Biochemist: The target is a DUF1573 domain-containing protein from Bacteroidota: MKYIFTAAAIALSTTFAFGQDANSPQITFNQETIDYGVIKKASNGEREFIFKNTGKEPLIITNCVGSCGCTVPIWPKTPIAPGEKASIKVKYDTQRIGNFQKTVTVTSNAAAPTKVLTIKGNVEDVPAQPTTPVNTAGASKVSK

The starting antibody Fv has heavy (HC) and light (LC) chains, each numbered sequentially: VH: QITLKESGPTLVKPTQTLTLTCTVSGFSLTDYEVHWIRQPPGKALEWLGVIFVNDDTNYNAAFMSRLTITKDNSKNQVVLTMNNMDPVDTATYYCARENDIGTGLAYWGQGTLVTVSS VL: DIQMTQSPSSLSASVGDRVTITCKASQDVAKYVAWYQQKPGKAPKLLIYDSSKRATGVPDRFSGSGYGTDFTFTISSLQPEDIATYFCQQYRKLPYTFGQGTKLEIK

Folding the sequences together gives this model.
Amino acid sequence: MKYIFTAAAIALSTTFAFGQDANSPQITFNQETIDYGVIKKASNGEREFIFKNTGKEPLIITNCVGSCGCTVPIWPKTPIAPGEKASIKVKYDTQRIGNFQKTVTVTSNAAAPTKVLTIKGNVEDVPAQPTTPVNTAGASKVSK
Amino acid sequence: QITLKESGPTLVKPTQTLTLTCTVSGFSLTDYEVHWIRQPPGKALEWLGVIFVNDDTNYNAAFMSRLTITKDNSKNQVVLTMNNMDPVDTATYYCARENDIGTGLAYWGQGTLVTVSS
Amino acid sequence: DIQMTQSPSSLSASVGDRVTITCKASQDVAKYVAWYQQKPGKAPKLLIYDSSKRATGVPDRFSGSGYGTDFTFTISSLQPEDIATYFCQQYRKLPYTFGQGTKLEIK
Repeated sequence: MKYIFTAAAIALSTTFAFGQDANSPQITFNQETIDYGVIKKASNGEREFIFKNTGKEPLIITNCVGSCGCTVPIWPKTPIAPGEKASIKVKYDTQRIGNFQKTVTVTSNAAAPTKVLTIKGNVEDVPAQPTTPVNTAGASKVSK
Repeated sequence: QITLKESGPTLVKPTQTLTLTCTVSGFSLTDYEVHWIRQPPGKALEWLGVIFVNDDTNYNAAFMSRLTITKDNSKNQVVLTMNNMDPVDTATYYCARENDIGTGLAYWGQGTLVTVSS
Repeated sequence: DIQMTQSPSSLSASVGDRVTITCKASQDVAKYVAWYQQKPGKAPKLLIYDSSKRATGVPDRFSGSGYGTDFTFTISSLQPEDIATYFCQQYRKLPYTFGQGTKLEIK
């Protein structure tokens, strides 16, 4: 007689003792993807991934690596206490025109030691033009 | 739609144990942590503790020797137990929840006044 | 624990006035400060979170600013329904801690 659910229940019971991973920190992000939408060239490229240590032990972020040099992460270097909130700041190089999708790989002492954060969006060159033509540069020329 | 409601005795004698139940609706206790806060009459709010989704707890050190928070996910109930009540523990007791990480306490119960008196 | 020191403890103002309440944290709390409105006999209502973001349904006249240790809450044009006590709160670290409150009355 096989109790597949009983075997799963027994495994869940041993997982409860094993799930005393309350001795492991846990990193929980409010969102793991930030869409910049459509933004202007040279606009503010900094965004912030907010997280909380949802475990019982201090969380230490050991590294963050952007998928390109155009994506620069900054992260807390000190331990993050249980229940404490913090953020990883990511700066995208908005001088780069076009669609983008880039990642930041976050490494920590958490139970899930690797998290991948995503930024995406579209950088457009400045679409607005002066309402007064600048090539009435005769005004500039006249100002000589 | 999202609600929290505190229930339990409104009068407790000194040295007795207080038990309050927070009944939640519109969300699952497997997805959201619940906080307990109290407010003595005319005084500031005091955070008591939190129960996390995995049943772990964190308590305010000032209360942790006599405070226990438990929950039953299937009953949508979070239970506050505070031993050895004293008249200074007279307060309105609230349960509350954040909307998301980093949003503060967006949802509060109506509160229940507990008076500790001989 | 992080102490939140709120000022003033009470104030009285006229409809239409600009009202400013300040809060100072004893340690760096980054942007993780909330402001609550509490009317007599009611639970606190969240107005501002992340120092400067309005909660859903909160009128534009309520605003906040600050980062680190110094925080400001402003009502740009006081309305009769704004009579209440206002509290700041840090939620960066446990235990969460609250300011002692500012009782706002309307002349």

Structural biologist: All structures and binding changes here are computational predictions, unconfirmed by measurement.

Biochemist: What happens with E to Q at HC position 98 and K to L at LC position 93?

Structural biologist: That variant is predicted to bind far worse. In the parent sequence, HC E98 forms a salt bridge with target K85, and LC K93 rests against target E84. The variant cannot be placed reliably, plausibly because both changes remove a charge that complements the target.

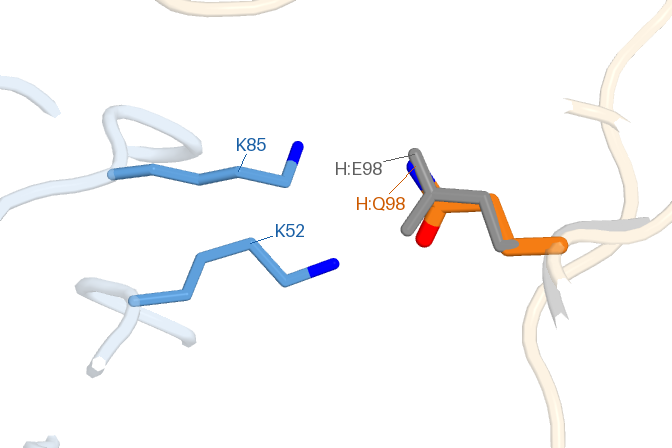
E to Q at HC position 98, overlaid on the parent pose near target K52 and K85, with the old side chain gray, the new orange and target residues blue. Here and below, any dashes link polar atoms that lie close in one sampled model; only those that persist from model to model count as bonds in the text.

Biochemist: And E to W at HC position 33, with I to T at HC position 101?

Structural biologist: It is expected to be a much weaker binder. HC E33 pairs with target K52, while HC I101 lies against target T28, N30, K52 and K85. No dependable pose remains. Losing the acid or shrinking the hydrophobic side chain could each be responsible.

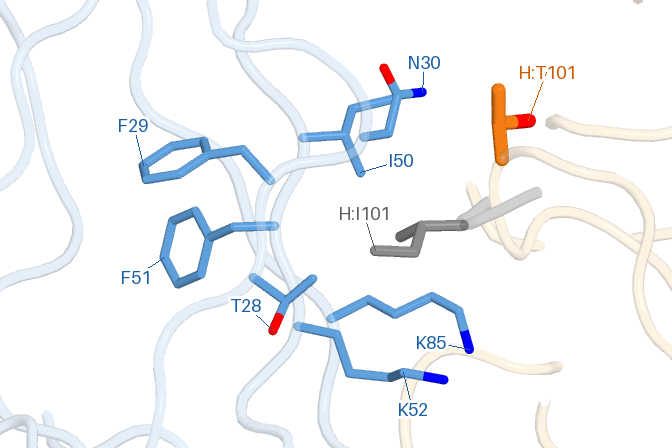
I to T at HC position 101, overlaid on the parent pose near target T28, N30, K52 and K85.

Biochemist: How about D to F at HC position 56 and G to Y at HC position 102?

Structural biologist: The pair is predicted to be neutral, so the parent sequence stays. HC F56 trades a salt bridge with target K56 for packing against A22, G55 and K56. HC Y102 reaches target T28, N30, K52 and K85, where glycine only grazed K85. The pose shifts, and gains may offset losses.

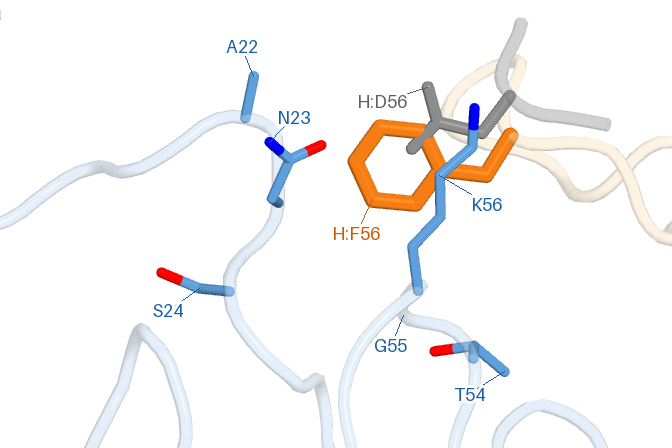
D to F at HC position 56, with target A22, G55 and K56.

Biochemist: What about E to L at HC position 98 and L to D at LC position 94?

Structural biologist: Together they are predicted to be strongly deleterious, with no trustworthy pose. LC L94 only brushes target P82 and G83, whereas HC E98 pairs with target K85. Removing that acid again seems the likelier cause, though it is not isolated.

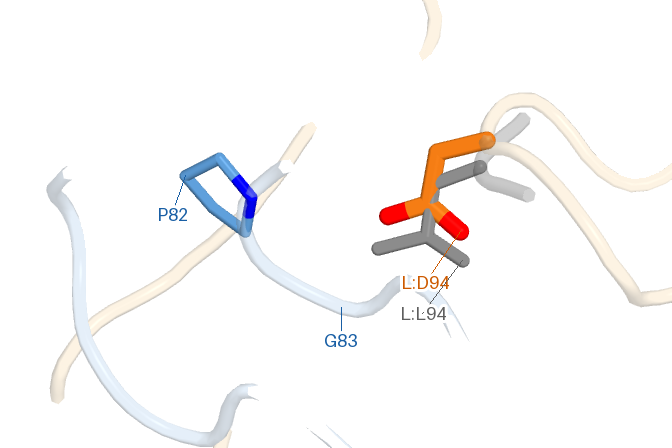
L to D at LC position 94, overlaid on the parent pose near target P82 and G83.

Biochemist: Suppose we take Y to N at both LC positions 32 and 96?

Structural biologist: Predicted binding is far worse. LC Y32 lies against target I50 and K85, and LC Y96 hydrogen-bonds to that lysine. Asparagine may be too short for either job, but the variant's placement is uncertain.

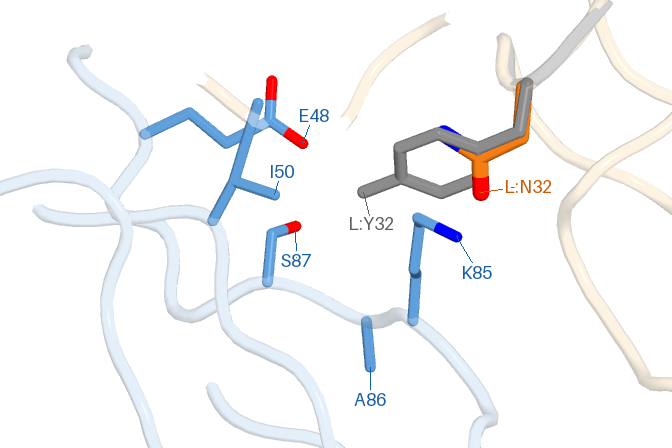
Y to N at LC position 32, overlaid on the parent pose near target I50 and K85.

Biochemist: And D to Y at HC position 100, with Y to R at LC position 32?

Structural biologist: A much weaker binder is expected, without a credible pose. HC D100 hardly meets target N30. At LC position 32, a positive charge replaces the ring beside target I50 and K85, which could cost packing and repel the lysine.

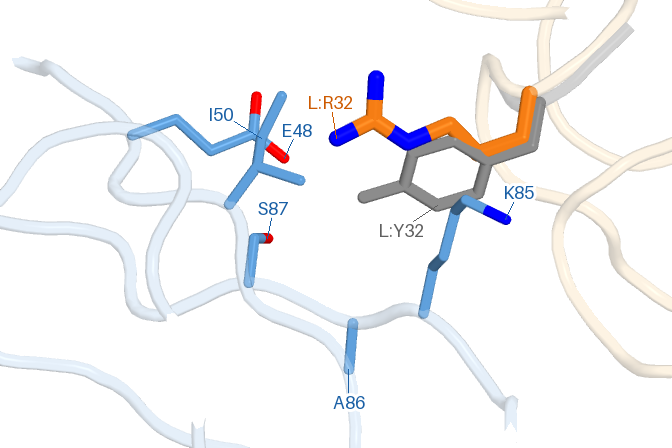
Y to R at LC position 32, overlaid on the parent pose near target I50 and K85.

Biochemist: What of D to S at HC position 100 and Y to T at LC position 32?

Structural biologist: This too is predicted to bind far worse, and its contacts are unresolved. Threonine probably cannot cover target I50 and K85 as tyrosine does, although losing HC D100, at the margin near target N30, may also matter.

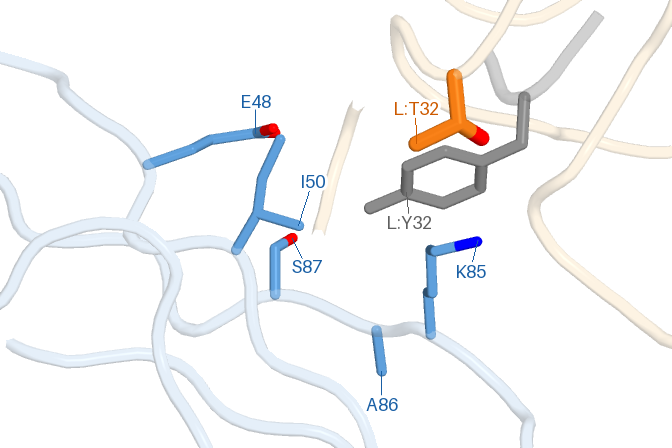
Y to T at LC position 32, with target I50 and K85.

Biochemist: How do D to S at HC position 31 and D to N at HC position 56 fare?

Structural biologist: They are predicted to be beneficial, and both enter the parent sequence. HC N56 gives up the salt bridge to target K56 but still lies against it, and hydrogen-bonds to the target T54 backbone. HC N54 gains bonds to that backbone and target Q26, so this network may outweigh the lost charge pair. HC position 31 makes no lasting contact either way, leaving its contribution unexplained.

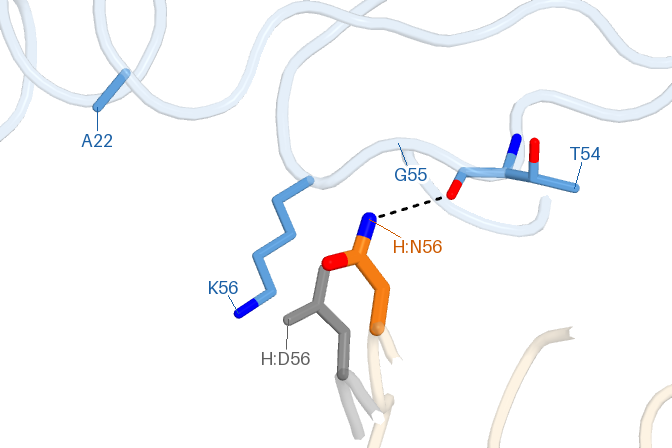
D to N at HC position 56, with target T54 and K56.

Biochemist: From there, what about N to H at HC position 56 and N to F at HC position 58?

Structural biologist: Binding is expected to be about the same, and neither is kept. HC H56 retains the bond to the target T54 backbone and adds one to that of A22. HC F58 leans on target K56 and P82, where asparagine only skimmed P82. The extra contacts bring no evident benefit.

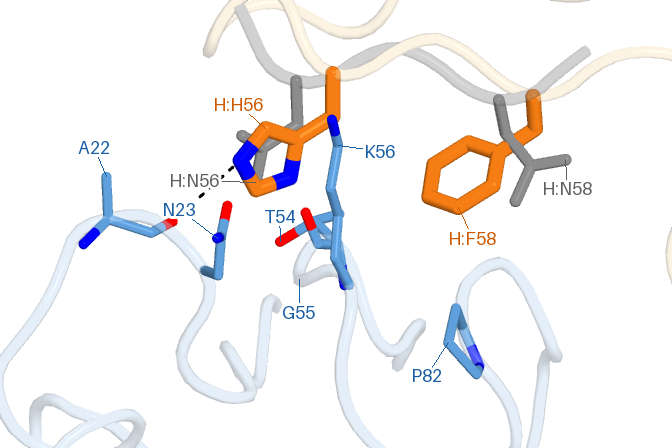
N to H at HC position 56 and N to F at HC position 58, with target A22, T54, K56 and P82.

Biochemist: And F to V at HC position 52, with D to E at HC position 100?

Structural biologist: That is predicted to be strongly deleterious, leaving no reliable pose. HC F52 lightly touches target K52, T54 and G83, and HC D100 grazes target N30. Such faint contacts hardly explain the drop, though the ring may support its neighbours.

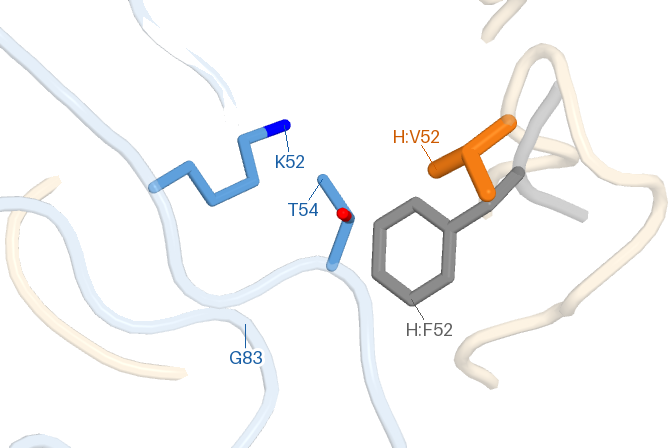
F to V at HC position 52, with target K52, T54 and G83.

Biochemist: What follows from E to A at HC position 33 and I to L at HC position 101?

Structural biologist: The variant is expected to be a far weaker binder, of uncertain placement. Leucine preserves the hydrophobic character of HC I101 beside target K52 and K85, but alanine cannot replace the salt bridge from HC E33 to target K52. That points toward the acid, without excluding an effect of leucine's shape.

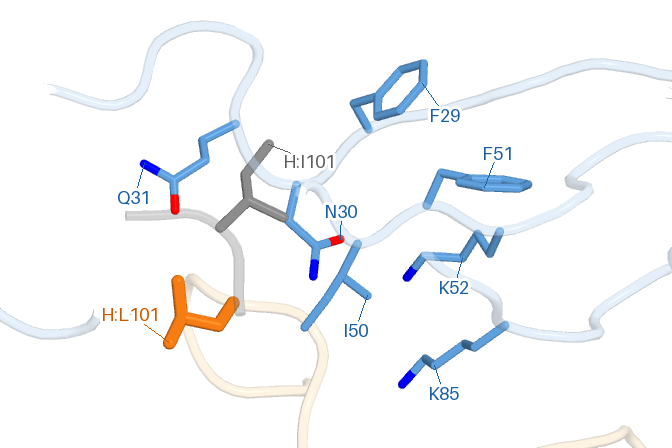
I to L at HC position 101, with target N30, K52 and K85.

Biochemist: How about Y to Q at LC position 91 and R to K at LC position 92?

Structural biologist: This variant is predicted to bind better and becomes the parent sequence. LC Q91 hydrogen-bonds to target K85 through its side chain, where tyrosine used its backbone. LC K92 keeps arginine's salt bridge to target E84 and backbone pairing with K85, adding packing against E84 and another bond to the K85 backbone. This closer polar fit may explain the gain, even as HC I101 loses contact with target T28, N30 and K52.

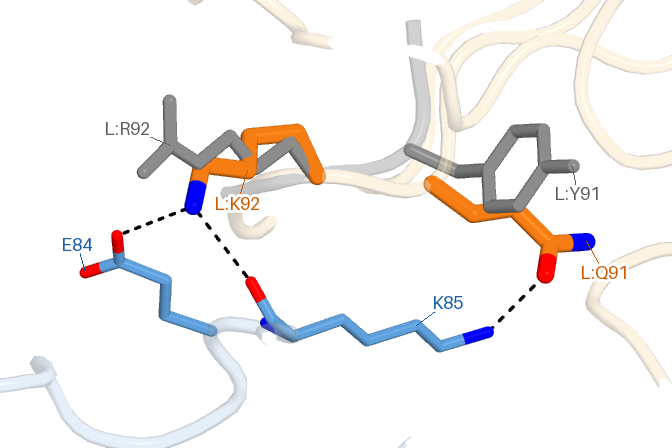
Y to Q at LC position 91 and R to K at LC position 92, with target E84 and K85.

Biochemist: And Y to E at LC position 32, with Q to W at LC position 91?

Structural biologist: Much worse binding is predicted. LC E32 loses the tyrosine's packing against target I50, K85 and A86. LC W91 loses the bond to target K85 and merely brushes K52 and G83. The pose shifts, perhaps to accommodate tryptophan, and the salt bridge from LC K31 to target E48 disappears.

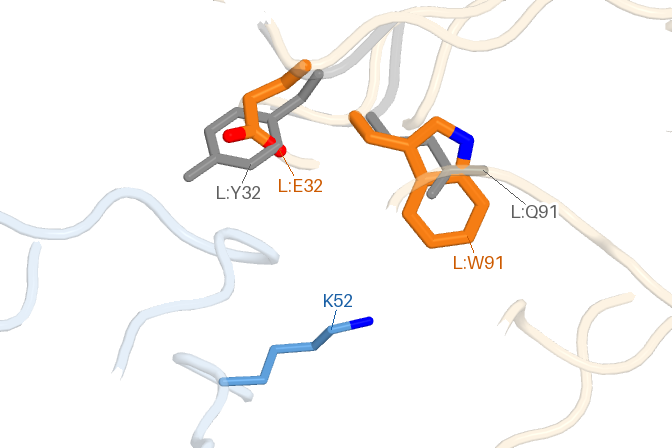
Y to E at LC position 32 and Q to W at LC position 91, with the old binder overlaid on the new pose near target K52.

Biochemist: What about F to Y at HC position 52 and L to D at LC position 94?

Structural biologist: The result is expected to be a stronger binder, and both changes are carried forward. HC Y52 lies against target K52 and T54, as phenylalanine does in the parent sequence. LC D94 keeps leucine's contact with target G83, adding a backbone hydrogen bond there and a salt bridge to K52. That charge pair plausibly helps, and suggests that the earlier variant with LC D94 suffered from losing HC E98.

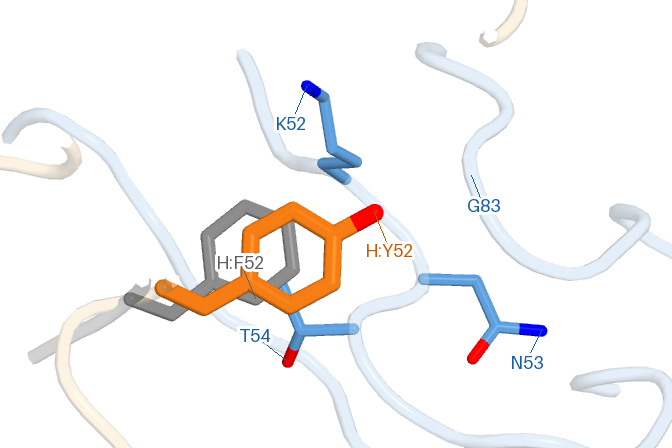
F to Y at HC position 52, with target K52, T54 and G83.

Biochemist: And N to L at both HC positions 54 and 58?

Structural biologist: Those changes are predicted to be deleterious and are not kept. HC N54 hydrogen-bonds to target T54, whereas leucine only grazes Q26. HC position 58 loses its faint contact with target P82 and G83. The missing hydrogen bond is the likelier cost.

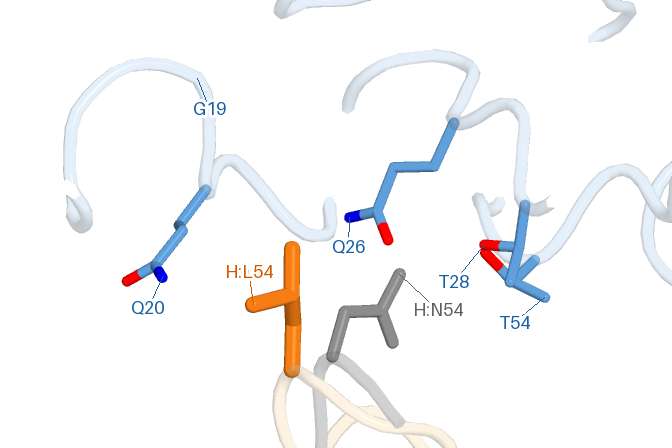
N to L at HC position 54, with target Q26 and T54.

Biochemist: Which sequence comes out best overall?

Structural biologist: The one with HC S31, Y52 and N56 and LC Q91, K92 and D94, which is predicted to bind far better than the start, with a confidently modelled interface: VH: QITLKESGPTLVKPTQTLTLTCTVSGFSLTSYEVHWIRQPPGKALEWLGVIYVNDNTNYNAAFMSRLTITKDNSKNQVVLTMNNMDPVDTATYYCARENDIGTGLAYWGQGTLVTVSS VL: DIQMTQSPSSLSASVGDRVTITCKASQDVAKYVAWYQQKPGKAPKLLIYDSSKRATGVPDRFSGSGYGTDFTFTISSLQPEDIATYFCQQQKKDPYTFGQGTKLEIK

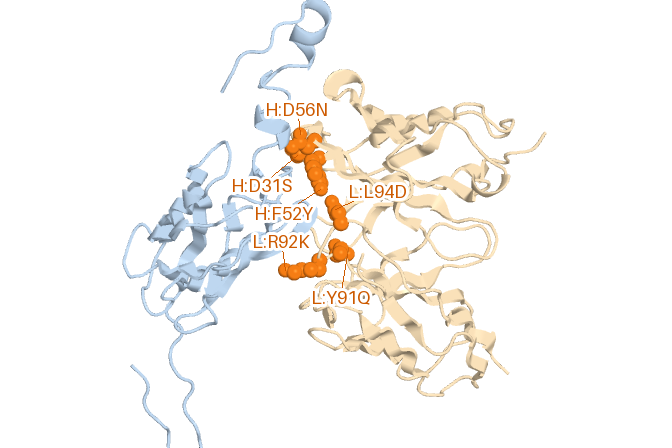
The final complex, with the target pale blue, the binder pale orange and side chains that differ from the start as orange spheres.

Biochemist: So what does this target want from a binder?

Structural biologist: The predictions favor acids and hydrogen-bond partners around two target lysines. Target K52 pairs with HC E33 and LC D94, target K85 engages HC E98 and LC Q91, and LC Y96 bonds to both. They also favor positive side chains facing the target's acids: LC K92 at target E84 and LC K31 at target E48. Near target T54, they prefer an aromatic ring at HC position 52 and neutral hydrogen-bonding residues at HC positions 54 and 56.

They argue against removing the acids at HC positions 33 and 98, or adding bulk merely to gain contacts. Every variant replacing LC Y32 also fares much worse, although that ring is not among the final design's main contacts. Since all the changes come in pairs, each single-position preference remains an inference.